Designing a minibinder for the sulfurtransferase PspE

How does a small protein cover a greasy patch that is ringed by charges? That is the problem posed by this largely helical site on thiosulfate sulfurtransferase PspE from Listeriaceae, where nonpolar side chains lie among acidic, basic and neutral polar ones.

The target sequence is MYTSISTKELDEKRKSYDIIDVRDRDAFLERHIEGAENIPIEELEEHLDHLSKEKNYAVICYSGKRSMLASEFLDSQGFQVTNVRGGMNEW

The starting binder, with 64 residues and two helices, is QRRRERREREREERLEDEMLEAFMRLFQEYRREERRRERRGGRASEASRDLRALFRMMLRAFFP

In silico complex, binder last:
């Protein structure tokens, strides 16, 4: 089971997370959270071997829905994840 | 171009919401079924590979 936080909570606790932005590269390049890593959701499975199970990830997208699916997937693979509700729309 | 890109994103978000709800339900159901199968032990790595493949296939079907 994974947890969810708001964008305000993410901003307050930013140093506690490694941020993964699962939006398309074009969206990421247009505007993103400083320091976030872009892994479009359709590429997430093939990048798993480069992720660490020791880190706490925050997963963000546009509205929080795509990142919920990504969070569910990463959780199913044993990673420590938190979904960011509201996504970049609320950032 | 920015106006067109914004309209494209808005259209994608509406379609995406419906698809993501269906995906979440299907993925969670598979996870529940995999957990039931894992009661016997020794199948955790197979379940993990099956879920990775399912996730990849679902996304390719909707996000080519």
């Amino acid at each position: 089971m994974y947890t969810s936080i708001s964008t305000k909570e993410l901003d307050e606790k930013r140093k506690s997370y490694d941020i993964i932005d699962v939006r398309d590269r074009d969206a990421f390049l247009e505007r993103h959270i400083e320091g976030a890593e872009n892994i479009p959701i359709e590429e997430l499975e093939e990048h798993l071997d480069h992720l660490s199970k020791e880190k706490n990830y925050a997963v963000i997208c546009y509205s929080g829905k795509r990142s919920m699916l990504a969070s569910e997937f990463l959780d199913s693979q044993g990673f420590q994840v938190t979904n960011v509700r509201g996504g970049m729309n609320e950032w | 171009q920015r106006r067109r890109e914004r309209r494209e994103r808005e259209r994608e978000e509406r379609l995406e919401d419906e698809m993501l709800e269906a995906f979440m339900r299907l993925f969670q159901e598979y996870r529940r079924e995999e957990r039931r199968r894992e009661r016997r032990g020794g199948r955790a790595s197979e379940a993990s590979r099956d879920l990775r493949a399912l996730f990849r296939m679902m996304l390719r079907a909707f996000f080519p």

Every structure and binding outcome here is a computed prediction, and none comes from an experiment. Each mutant alters the binder and is built on, and compared with, the running best, initially the starting design.

Is R31K an upgrade? No, it is a predicted downgrade. On helix 1, R31 forms salt bridges with target E72 and D75 and lies against both, as well as S76. Lysine keeps the bridges but rests only on S76, and two hydrogen bonds elsewhere disappear. Arginine's broad, flat tip seems to offer something beyond charge.

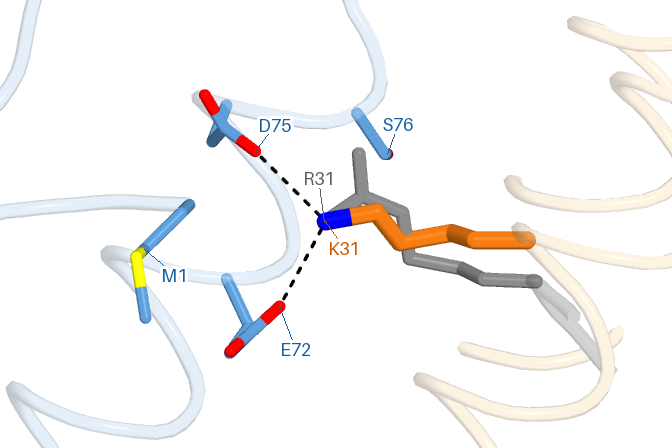
R31K is shown with target M1, E72, D75 and S76, with the old side chain gray, the new one orange and target residues blue. Each close-up shows one of several predicted models, with close polar atoms joined by dashes; the description keeps to bonds found in a majority of the models.

Does the L59Y mutant bind more tightly than the running best? No, less tightly, by prediction. On helix 2, L59 rests on target I41, while tyrosine meets both I41 and E42. The added contact brings no benefit, perhaps because a bulky ring fits poorly here.

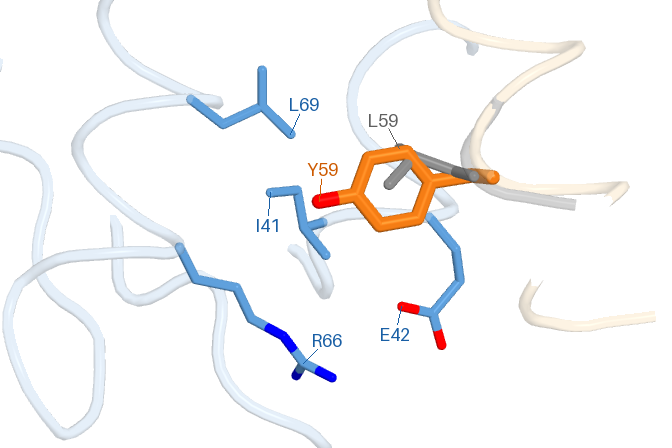
L59Y is shown with target I41, E42, R66 and L69.

Can I order F62L without worrying about losing binding? Yes, binding is predicted to improve. Near the end of helix 2, phenylalanine has no lasting target contact, whereas leucine grazes target L69. Although binder R52 loses a hydrogen bond to the backbone of target E45, the smaller, more flexible leucine may settle better beside the nonpolar patch. F62L is carried forward.

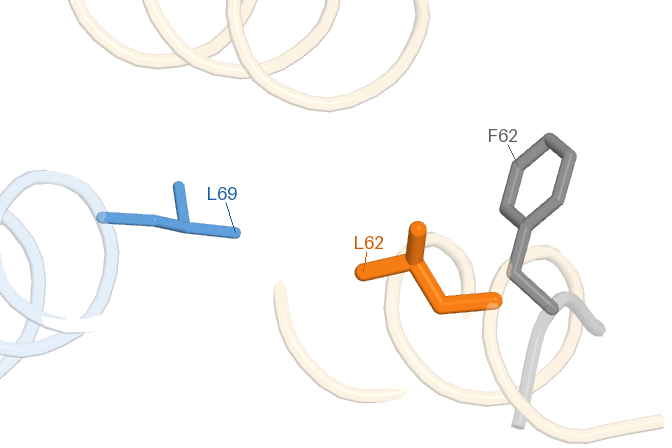
F62L is shown with target L69.

Would R52S hurt how the binder sticks? Yes, it is predicted to hurt. From helix 2, R52 lies along target E45 and F73 and hydrogen-bonds to Q77. Serine retains only the E45 contact, apparently too short to span these partners.

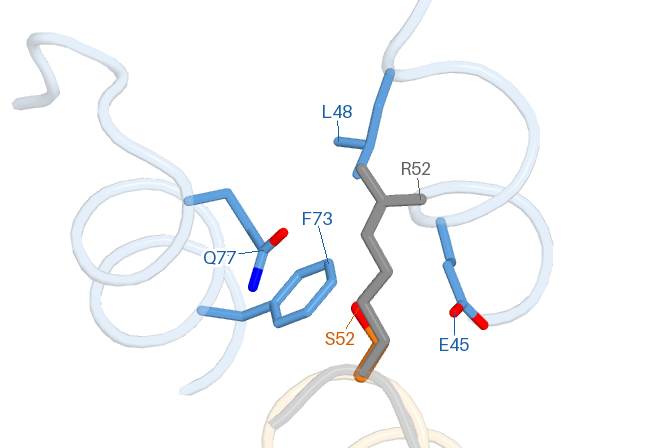
R52S is shown with target E45, L48, F73 and Q77.

Does M24I make the association less stable? No, the modelled association becomes more stable. On helix 1, methionine touches target M68, L69 and E72, while isoleucine touches only the two nonpolar residues. A compact, less flexible side chain plausibly suits that greasy surface. M24I joins the running best.

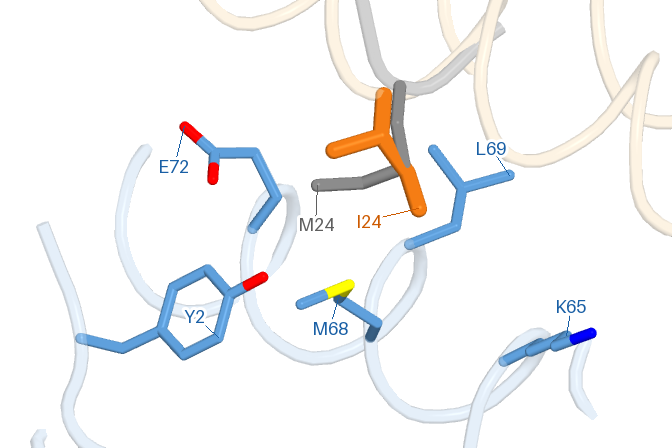
M24I is shown with target Y2, K65, M68, L69 and E72.

Is L59V better, worse or the same for binding? About the same, as computed. Leucine now contacts target I41 and E42, and valine keeps both, suggesting that a smaller aliphatic group suffices. New contacts from binder R52 to target L48 and binder F55 to target E45 bring no clear gain, so leucine stays.

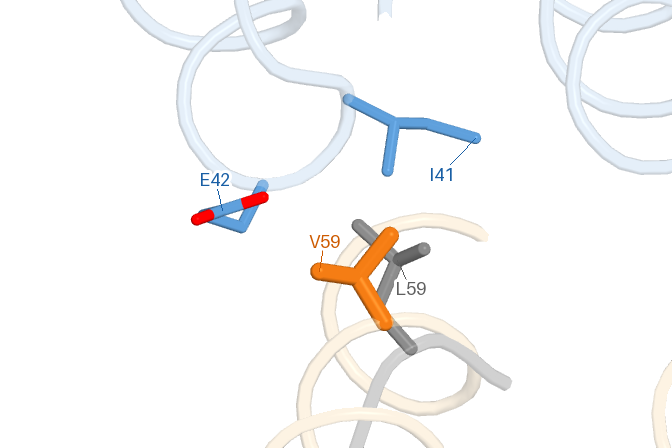
L59V is shown with target I41 and E42.

Is L62H an upgrade? No, it is a large predicted downgrade. Histidine loses leucine's light touch on target L69. So small a contact hardly explains the drop, but a polar ring may be costly in nonpolar surroundings or may disturb the binder's own packing.

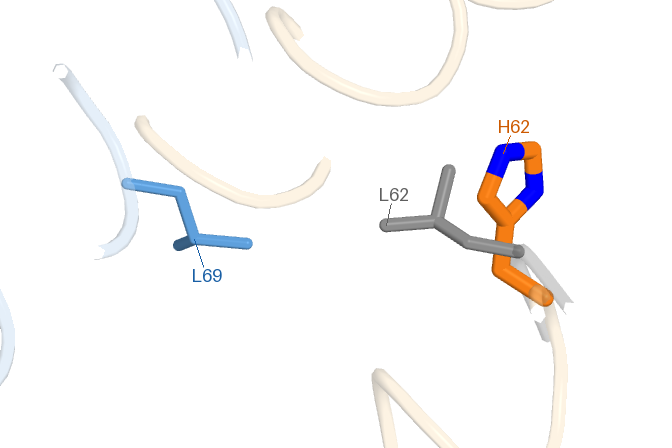
L62H is shown with target L69.

Does the Q28N mutant bind more tightly than the running best? No, it is expected to bind less tightly. On helix 1, Q28 lies against target E72 and hydrogen-bonds to it. Asparagine only brushes E72, probably because it is one carbon shorter. Binder R56 also stops resting against target E45.

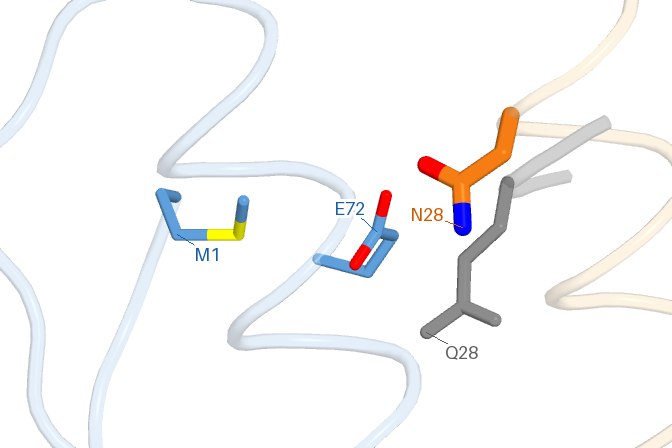
Q28N is shown with target M1 and E72.

Can I order F23M/E34L without risking binding? Yes, the prediction is for better binding. Both positions are on helix 1. Methionine settles against target L69, which phenylalanine only skims, while position 34 has no steady target contact before or after. Binder F63 also gains a contact with target E42. A closer fit at L69 is a plausible cause, but neither mutation is tested alone. Both are carried forward.

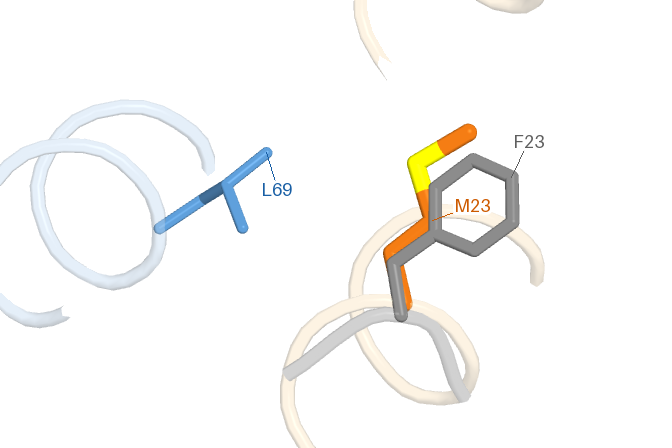
F23M is shown with target L69.

Would Q28R hurt binding? No, no real effect is predicted. Arginine stays against target E72, trades glutamine's hydrogen bond for a salt bridge and adds a hydrogen bond to target Y2. Either long polar side chain seems able to serve E72, and glutamine stays.

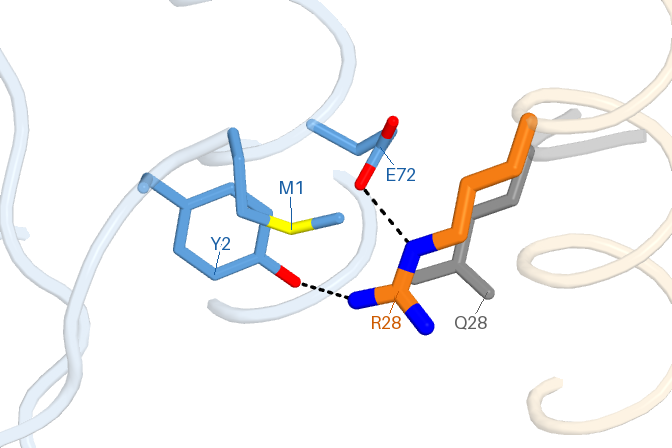
Q28R is shown with target M1, Y2 and E72.

Does A22I/S48H make the association less stable? No, computed stability is about the same. Position 22 on helix 1 has no lasting target contact either way. On helix 2, histidine keeps serine's backbone hydrogen bond to target Q77 but replaces the other hydrogen bond with packing. Binder R52 gains a salt bridge to target E45, while binder M23 loses its hold on target L69. Neither mutation is kept.

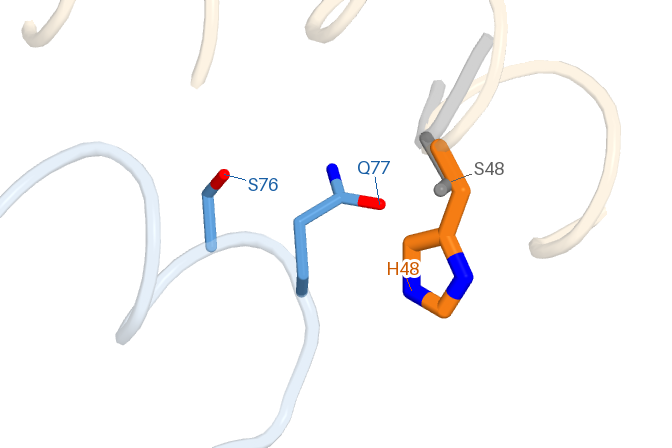
S48H, from A22I/S48H, is shown with target S76 and Q77.

Is E12A/S48H better, worse or the same for binding? The prediction is about the same. Neither glutamate nor alanine at position 12 on helix 1 engages the target, and histidine makes the same exchange at target Q77. The running best is unchanged.

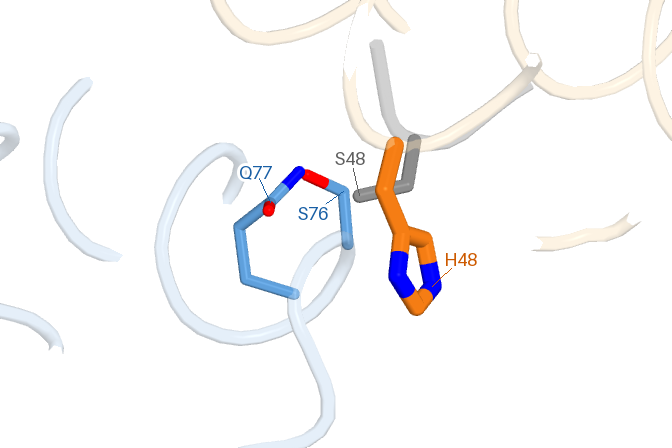
S48H, from E12A/S48H, is shown with target S76 and Q77.

Is S48H alone an upgrade? No, it is more of a predicted sidegrade. The backbone hydrogen bond to target Q77 survives, and binder R52 gains a salt bridge to target E45. Packing against Q77 may roughly repay the lost hydrogen bond. Serine stays.

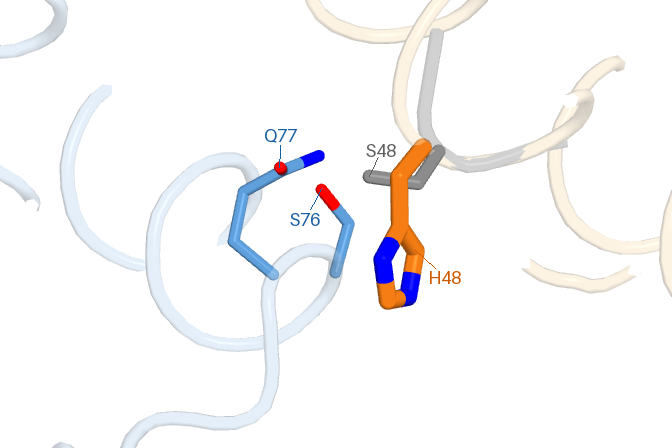
S48H is shown with target S76 and Q77.

Does the Q28L/L62E mutant bind more tightly than the running best? No, far less tightly in the model. L28 touches target E72 but cannot hydrogen-bond through its side chain, and E62 loses the touch on target L69. Elsewhere, binder R52 shifts from target Q77 toward E45 and L48, and binder R56 and F63 each lose a contact. Both the missing bond and a charge near the greasy patch could matter, and their shares cannot be separated.

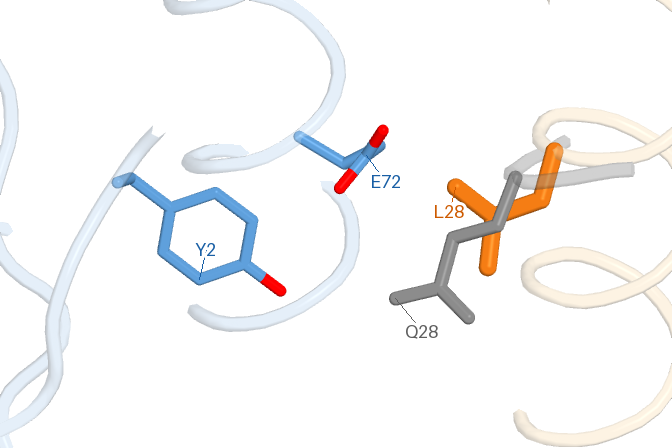
Q28L is shown with target Y2 and E72.

Can I order E38Q/A53G without worrying about losing binding? Yes, binding is expected to hold steady. Position 38 on helix 1 and position 53 on helix 2 make no regular contact with the target before or after, which probably explains the indifference. Neither mutation is kept.

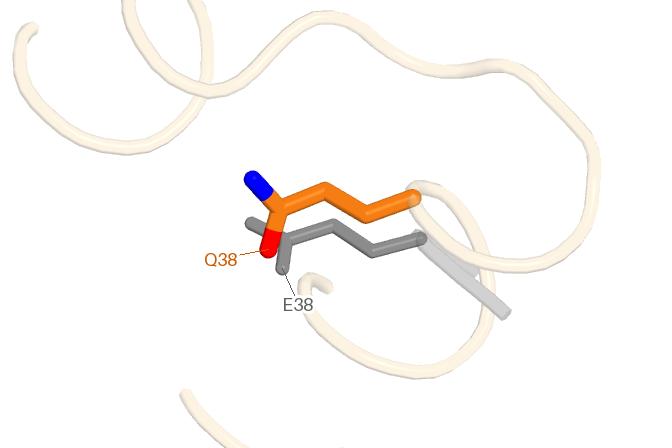
E38Q is shown, with no target residue close enough to draw.

Would L51V/L62V hurt how the binder sticks? Yes, it is predicted to hurt a great deal. At position 51 on helix 2, both side chains skim target F73, S76 and Q77, while V62 no longer reaches L69. Binder M23, F27 and F55 lose contacts with target L69, S76 and L44, respectively. Shorter valines, which also favor helices less, may unsettle the binding face, though neither can be blamed alone.

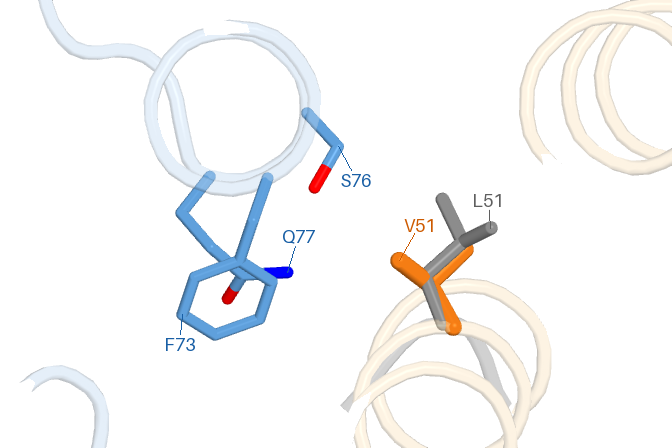
L51V is shown with target F73, S76 and Q77.

Does L59V, now alongside F23M/E34L, make the association less stable? No, predicted stability is about the same. Valine again preserves the contacts with target I41 and E42. Extra packing by binder R52, F55 and M58 yields no clear advantage, and leucine remains.

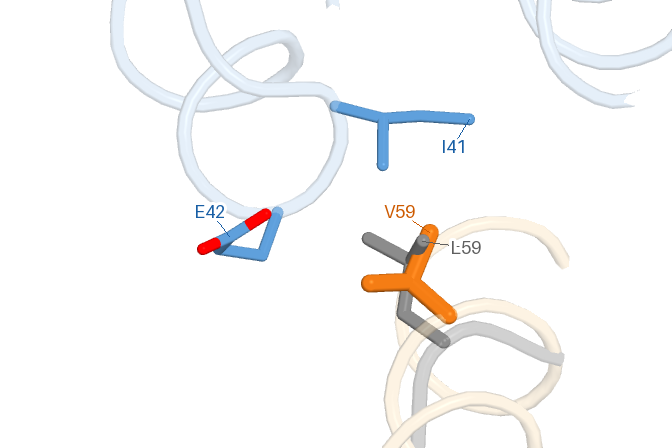
L59V is shown with target I41 and E42.

Is R25E better, worse or the same for binding? It is computed to be about the same. Neither side chain at this helix 1 position holds a target contact, so the charge reversal probably goes unfelt at the interface. Arginine stays.

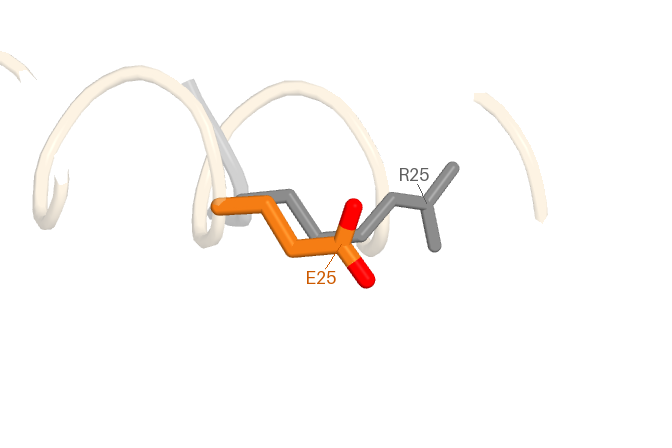
R25E is shown, with no target residue close enough to draw.

Is L51H an upgrade? No, the model makes it a large downgrade. Leucine lightly touches target F73, S76 and Q77, whereas histidine leans on S76 alone, and binder M23 loses its packing against target L69. As at position 62, leucine may help shape the binding face more than its faint contacts suggest.

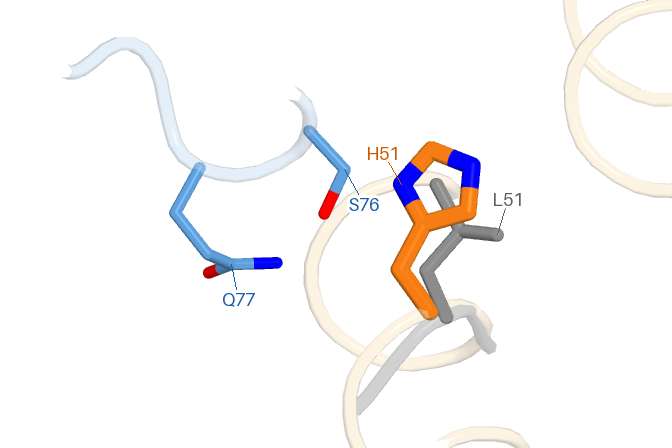
L51H is shown with target S76 and Q77.

The best design overall carries F23M/M24I/E34L/F62L. It is predicted to bind far better than the start, and its interface is modelled with confidence.

Its sequence is QRRRERREREREERLEDEMLEAMIRLFQEYRRELRRRERRGGRASEASRDLRALFRMMLRALFP

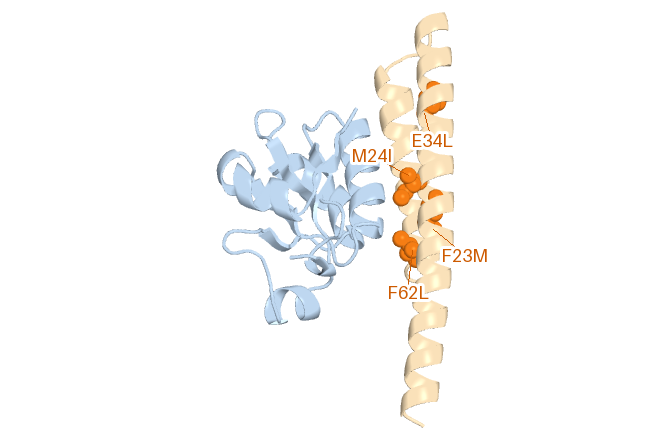
The final complex is shown with the target pale blue, the binder pale orange and the side chains that differ from the start as orange spheres.

What, then, does this target want from a binder? The predictions favor a well-fitted nonpolar center. Binder M23 and I24 meet target L69, with I24 also covering M68. Binder F27 and F55 share target F73, while binder F55, L59 and F63 gather around target I41. Leucine is the favored residue among those tried at binder positions 51 and 62, and either leucine or valine serves at 59.

Around that center, the predictions favor polar side chains with enough reach: binder R31 for target E72 and D75, glutamine or arginine at binder position 28 for target E72, and binder R52 for target E45, F73 and Q77. Binder position 48 accepts serine or histidine. The final model also pairs binder E16 with target R66, binder D17 and E21 with target K65, and binder R56 with target E45, though no mutant tests those salt bridges directly. The predictions argue against shortening binder residues 28 or 52, lysine at 31, tyrosine at 59 and, most strongly among single mutations, histidine at 51 or 62.